Fitting a nanobody to a DUF3293 domain

How do we cover a surface where greasy side chains sit right beside charged ones? Burying hydrocarbon is usually favorable, while burying a charge without a partner is costly. That is the problem posed by a largely helical site on our target, a DUF3293 domain-containing protein. Every structure and binding effect here is predicted by computation, and none has been measured in a laboratory.

Here is the target: MTQTEIPPDKISAYLATDYRAGGGPDALVMRIGQHSPELLSLYQNTGSNCALFITAFNPLGQKRDDAANEAAHARLEEGLRAVTYHLIEGEGADAAGKWPAERSYLALGIDADVARELGRLFEQDAVVWIGKDAVPQLLLLR

And here is our starting nanobody: QVQLQESGGGLVQAGGSLRLSCAASGSLSSYYSMGWYRQAPGKQREFVAISLDRANLYAGSVKGRFTISRDNAKNTVYLQMNSLEPEDTAVYYCNVYQRLQDYWGQGTQVTVSA

Structure prediction before any mutation:
Amino acid sequence: MTQTEIPPDKISAYLATDYRAGGGPDALVMRIGQHSPELLSLYQNTGSNCALFITAFNPLGQKRDDAANEAAHARLEEGLRAVTYHLIEGEGADAAGKWPAERSYLALGIDADVARELGRLFEQDAVVWIGKDAVPQLLLLR
Amino acid sequence: QVQLQESGGGLVQAGGSLRLSCAASGSLSSYYSMGWYRQAPGKQREFVAISLDRANLYAGSVKGRFTISRDNAKNTVYLQMNSLEPEDTAVYYCNVYQRLQDYWGQGTQVTVSA
């Protein structure tokens, strides 16, 4: 059983989110708990076996102005590029359109412990981590 | 505000060792990273190492030669630099990241002579 400070409604929202990486019609789209053959192919092409999906937008779930979110997004890119060569811009999007999409990154080669630390550093309630089975999982940080 | 004080830089012959220290003070968050970056003349500042709560990460060029460690009781980070090469010559900057803001020290010079 997982104990968390994150409200059940917010957990449900994470489970309903489309996690997109890349642009246009060829964008990779992932869902928590669902195997991603496209991610598995990406692992094979890059020699990776894990990945982190993370945003710096709206830390602690608090809406911030666009300039602050863009600055945090740029800082996140800088941090991720120090520790991976395979970084793809993406977004988390509510399929029903209830919340604005949050710009994000898919970073290959980030193990789960580092993923948790990065999420805490950027003040996120949760991050999405994907192991070698290419099934995204929600890591709750609070 | 966060204040950072580096020490331990200097001149050393190739193959030698140095240990850098950085003490952080001021308004520190319950969670923050401490790390080291460096800048050689005419080059961009580059990542060296970072200490998170439960993980340490290194740039590929220093992995195996440099070791970062952290004393949370003193809010101090150390960089043990072994097997130094002339290419390690740079100003080394301590960094704290917290509350979505970077804080930088003034830098300490490391010079590795052939």

We number each chain sequentially, without an antibody numbering scheme. In the binder's CDR1, Y31 hydrogen-bonds to target E117 and rests on R120 and L121. In CDR2, L52 lies against target E117, the backbones of binder D53 and R54 hydrogen-bond to that glutamate, and L57 covers target V83 and V114. Framework F47 meets target A82. In CDR3, Y97 and L100 both touch target F122, and D102 forms a salt bridge with target R75.

All mutations are in the binder. Each mutant is built on, and compared with, the best design so far, which we call the template.

We begin with S33M, which is predicted to be a strongly affinity-reducing change. This CDR1 serine sits against target L121, and with methionine there is no reliable model of the complex. Perhaps the longer side chain lacks room. We keep the starting template.

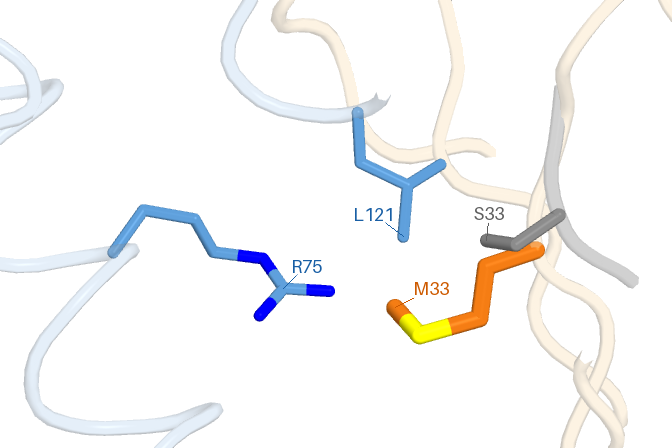
S33M beside target R75 and L121, with the old side chain gray, the new one orange and target residues blue. In every panel, a dashed line is a polar contact in that particular model; the text follows the consensus of the predictions, so the two can differ.

The mutant combining Y32H, L57W and Y97F is predicted to perform better than the template. H32 grazes target L121, where tyrosine had no steady contact. W57 lays a broader surface over target V83 and V114, while F97 sheds a hydroxyl and stays against target R75, L121 and F122. Both plausibly suit these mostly nonpolar neighbors, though we cannot apportion the credit. Binder R54 also reaches target D113, while Y31 gives up its hydrogen bonds to target E117 and its contact with L121. This becomes our template.

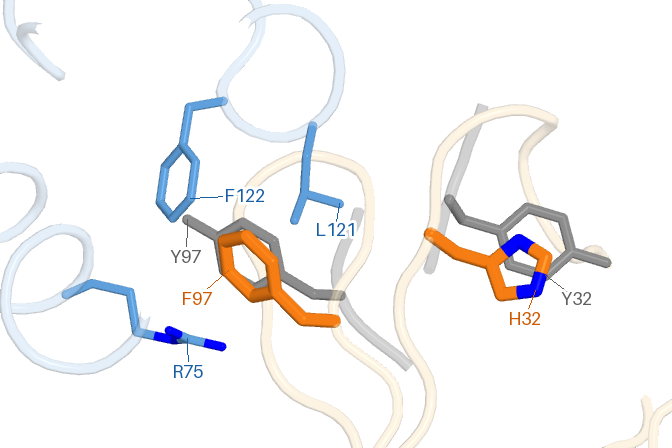
Y97F and Y32H with target R75, L121 and F122.

Relative to that template, H32L with L52Y greatly weakens the modelled association. Binder H32 only brushes the target, but L52 nestles against target E117 and L118, where a tyrosine ring may be too bulky. The mutant has no dependable pose to confirm this.

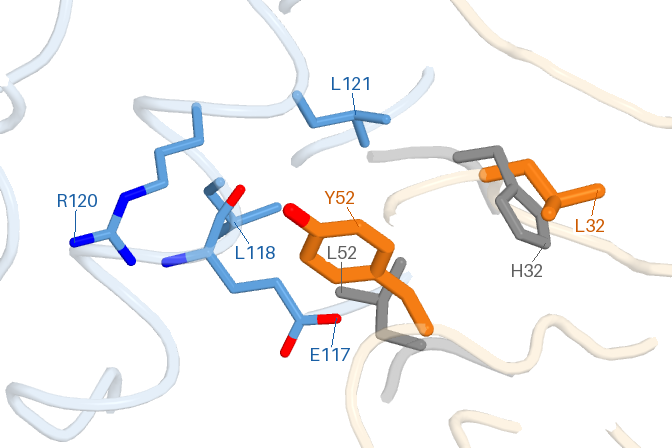
L52Y and H32L, overlaid on the template's pose, with target E117, L118, R120 and L121.

With L52D, we expect affinity to fall sharply. No convincing complex emerges, but the chemistry suggests a reason: we remove hydrocarbon from target L118 and put a negative charge beside target E117.

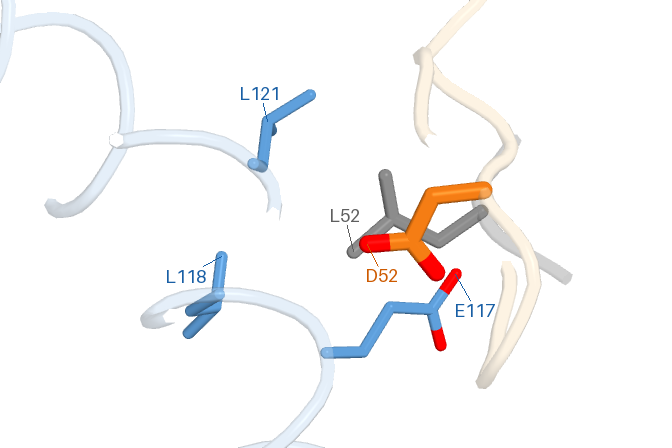
L52D, overlaid on the template's pose, with target E117, L118 and L121.

Apply L52E, R99S and D102E together, and predicted binding is greatly reduced. Again an acid would face target E117. In CDR3, we also remove an arginine that skims target E123 and lengthen the partner of target R75. Without a trustworthy pose, these effects cannot be separated.

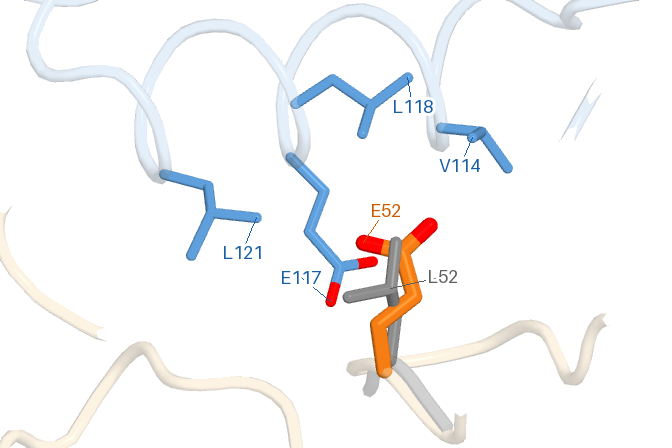
L52E, overlaid on the template's pose, with target V114, E117, L118 and L121.

W57I is computed to be an affinity-reducing change. Tryptophan spans target V83 and V114, whereas isoleucine reaches only V83. Binder R54 and L100 also lose touch with target D113 and E123, respectively. Y31 regains its hydrogen bonds to target E117, but these apparently cannot make up for the broad ring. W57 stays.

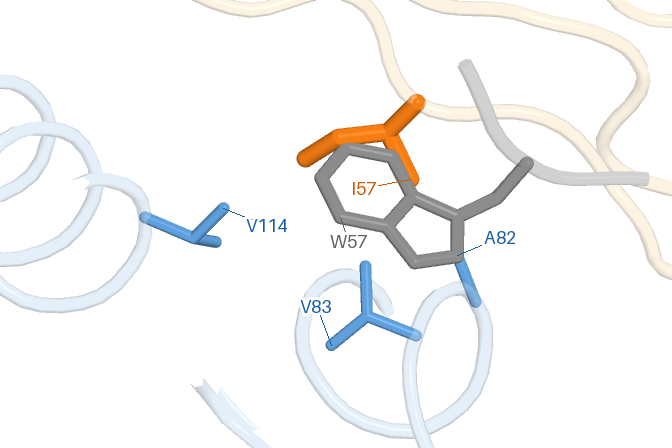
W57I with target A82, V83 and V114.

The mutant carrying Y31T and W57L performs far worse than the template in the prediction. Leucine likewise holds target V83 and lets go of V114, and the contacts with target D113 and E123 disappear. T31 keeps target R120 and adds L121, so the contacts do not readily explain the size of the loss.

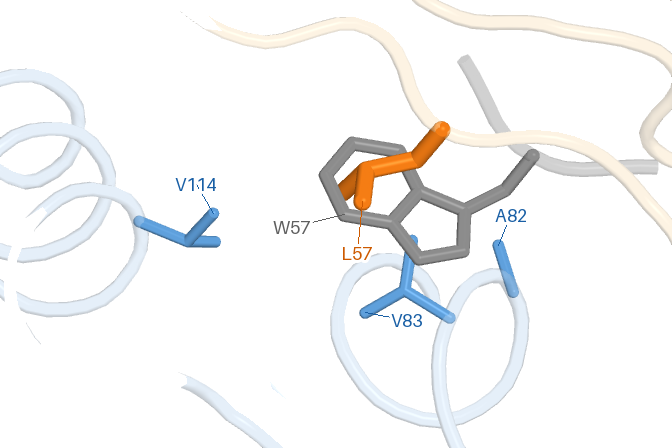
W57L with target A82, V83 and V114.

L52I greatly weakens the predicted association. Where leucine sits firmly on target E117 and L118, isoleucine only skims them and L121, and the backbones of binder D53 and R54 lose their hydrogen bonds to E117. These side chains are isomers, so shape seems to matter: branching closer to the backbone may unseat the loop.

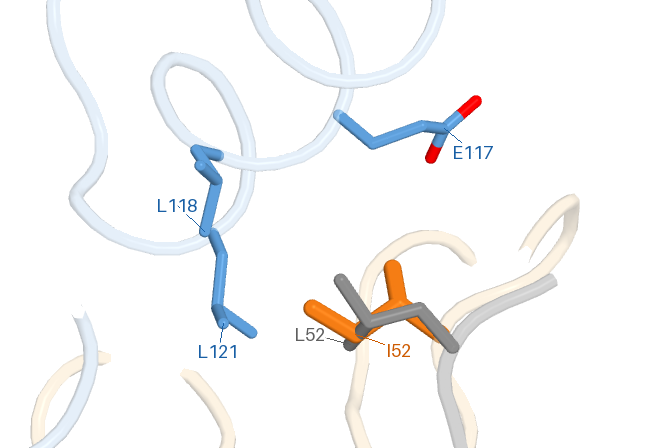
L52I with target E117, L118 and L121.

With Y31N and L100G, affinity is expected to drop steeply. Binder L100 covers target P59, F122 and E123, and glycine has no side chain to do so. Both new residues hydrogen-bond to the backbone of target L121, while CDR2 loses its backbone bonds to target E117. The new polar contacts appear to be poor compensation.

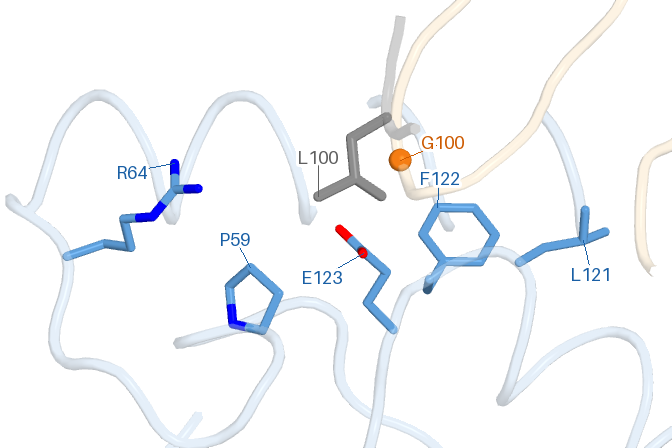
L100G with target P59, R64, L121, F122 and E123.

With Y31R, S33A and W57L applied, modelled binding is reduced. R31 still lies on target R120, A33 settles against target L121, and L57 this time reaches both valines. Contacts with target D113 and E123 are lost. The smaller surface at binder position 57 could be responsible, as could placing arginine beside arginine.

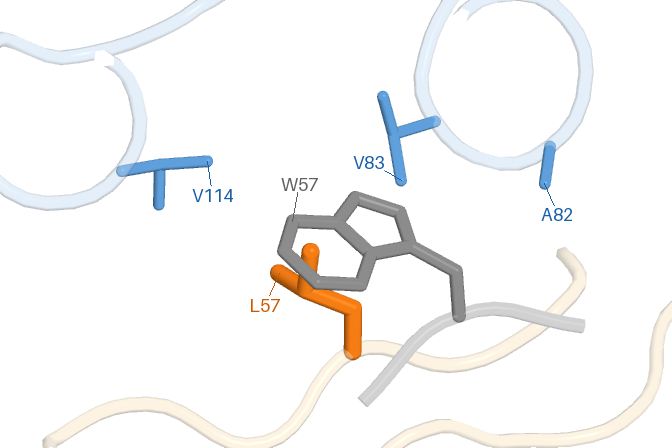
W57L beside target A82, V83 and V114.

D102F is predicted to be a strongly affinity-reducing change. The aspartate pairs with target R75, and the mutant has no well-defined bound position. An aromatic ring can stack on arginine, but here that seems no substitute for an opposite charge.

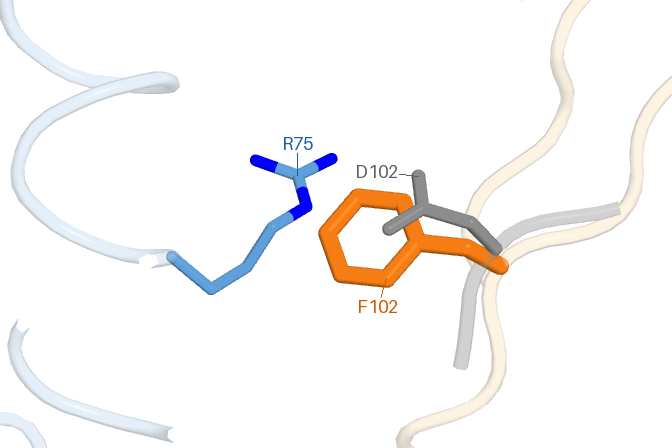
D102F, overlaid on the template's pose, with target R75.

The combination of Y31T, F97Y and L100G is computed to perform far worse than the template. It takes a ring away from target R120, restores a hydroxyl near target L121 and F122, and removes the leucine covering target P59. Lost packing is a reasonable guess, though we have no reliable complex to inspect.

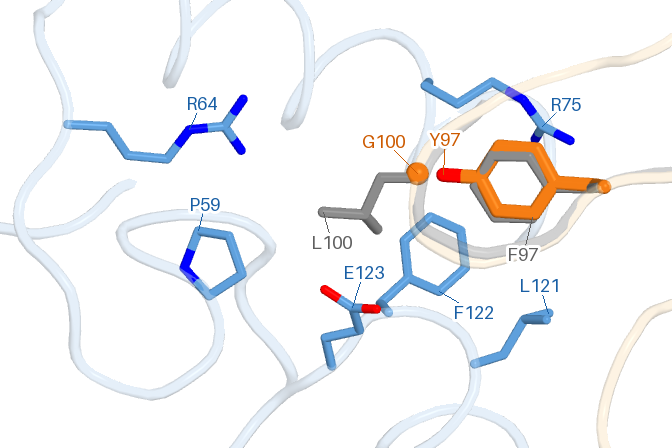
F97Y and L100G, overlaid on the template's pose, with target P59, R75, L121, F122 and E123.

N95D leaves the predicted association about the same. Asparagine and aspartate alike only graze target R75 from this CDR3 position, perhaps too lightly for the added charge to count. The template keeps N95.

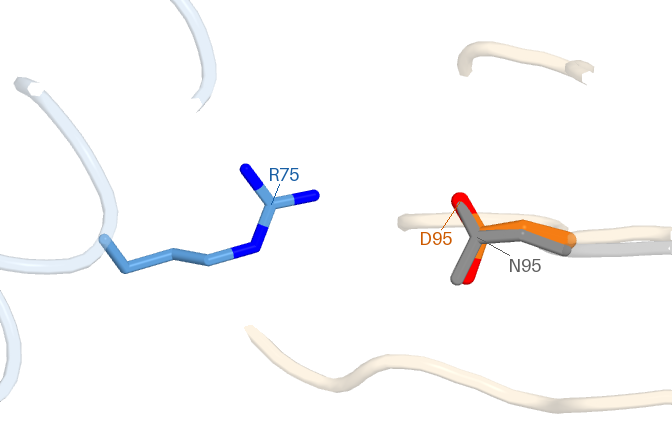
N95D with target R75.

With S30R and Y31D, we expect affinity to increase. Binder position 30 makes no steady contact before or after. At position 31, aspartate preserves the tyrosine's contact with target R120 and adds a salt bridge. That pairing is the likeliest explanation, although neither mutation is tested alone. Binder D102 loses its packing against target R75 but retains the salt bridge. We carry both mutations forward.

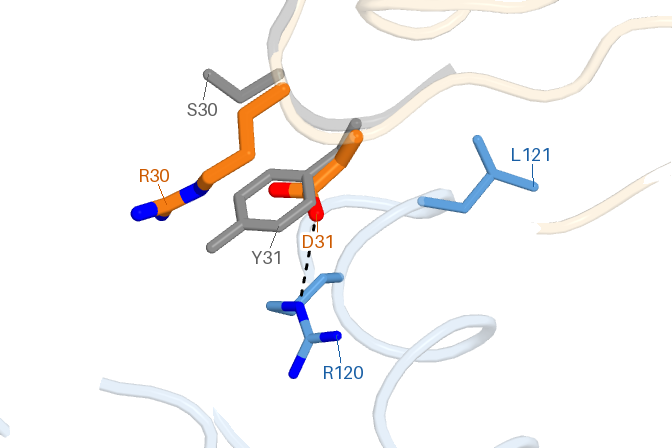
Y31D and S30R with target R120 and L121.

Apply R99K and L100R, and modelled binding is greatly reduced. Binder R99 has only a glancing contact with target E123, so suspicion falls on position 100, where a charge would now face nonpolar target P59 and F122. With no credible pose, this remains an inference.

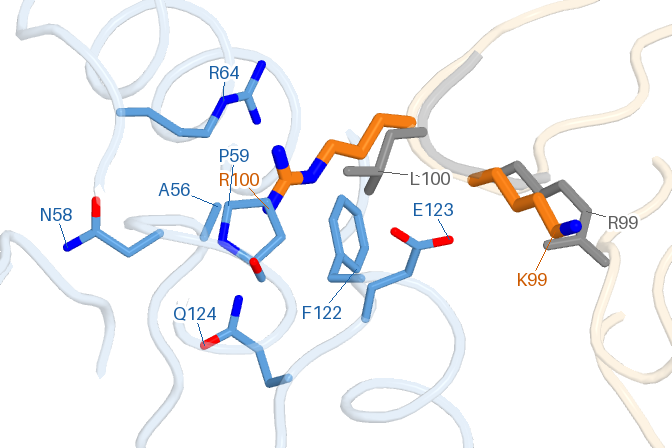
L100R and R99K, overlaid on the template's pose, with target residues including P59, R64, F122 and E123.

D53G is predicted to be an affinity-enhancing change. The aspartate's backbone hydrogen-bonds to target E117, but its side chain brings a like charge close. Glycine only brushes E117, and binder R54 loses both its backbone bond to that residue and its contact with target D113. Meanwhile, binder L52 gains target L121. Relieved repulsion and a better-seated leucine seem to outweigh the lost hydrogen bonds. G53 joins the template.

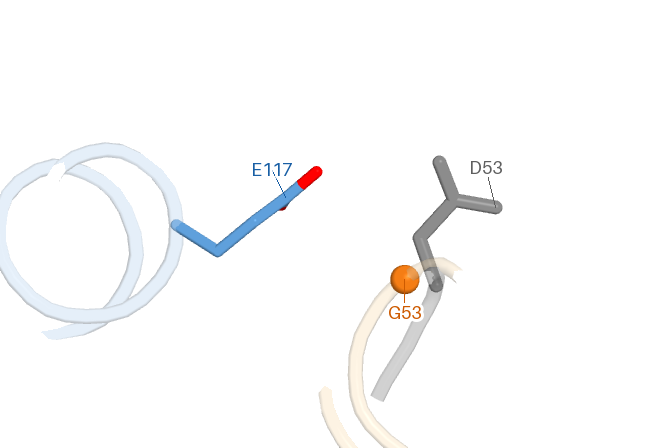
D53G with target E117.

The mutant with D31T, W57L and F97Y is predicted to perform far worse than the template. By now, binder D31 rests on target R120 without a clear salt bridge and lies near the like charge of target E117. All three replacements keep their packing partners. Binder L52 loses target L121 while S33 gains it, and the backbones of binder R54 and A55 bond to target E117. These shifts do not clearly explain so large a loss, and we keep the template.

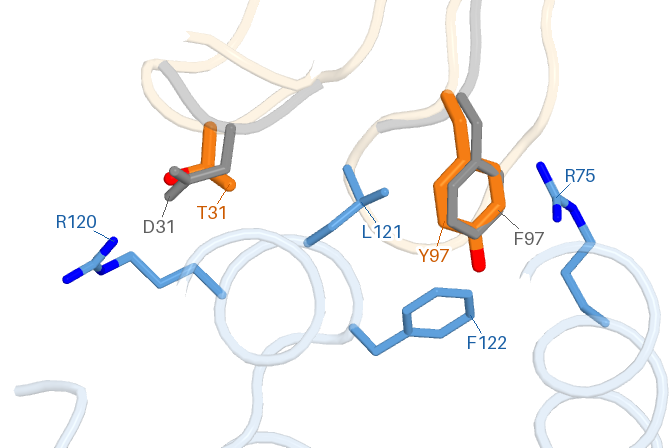
F97Y and D31T with target R75, R120, L121 and F122.

Our best design therefore carries S30R, Y31D, Y32H, D53G, L57W and Y97F. It is predicted to bind far better than the start, through a confidently modelled interface.

Here is its sequence: QVQLQESGGGLVQAGGSLRLSCAASGSLSRDHSMGWYRQAPGKQREFVAISLGRANWYAGSVKGRFTISRDNAKNTVYLQMNSLEPEDTAVYYCNVFQRLQDYWGQGTQVTVSA

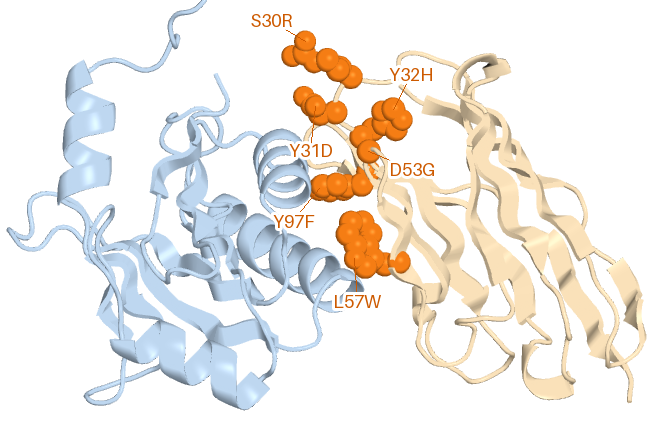
The whole final complex, with the target pale blue, the binder pale orange and side chains that differ from the start as orange spheres.

So what does this target want? The predictions favor a closely fitted nonpolar center: binder L52 against target E117, L118 and L121, W57 across target V83 and V114, and L100 over target P59 and F122. Binder F97, against target R75, L121 and F122, and F47, against target A82, complete that surface, though neither is tested alone. Around it, the predictions favor an aspartate at binder position 102 for target R75, probably another at 31 near target R120, and glycine in place of the acid at 53.

They argue against acids, bulky rings or early branching at binder position 52, a long side chain at 33, a smaller one at 57, and glycine or arginine at 100, although some of that evidence comes from combined mutations. Across these models, well-fitted packing and well-placed charge appear to count for more than extra hydrogen bonds.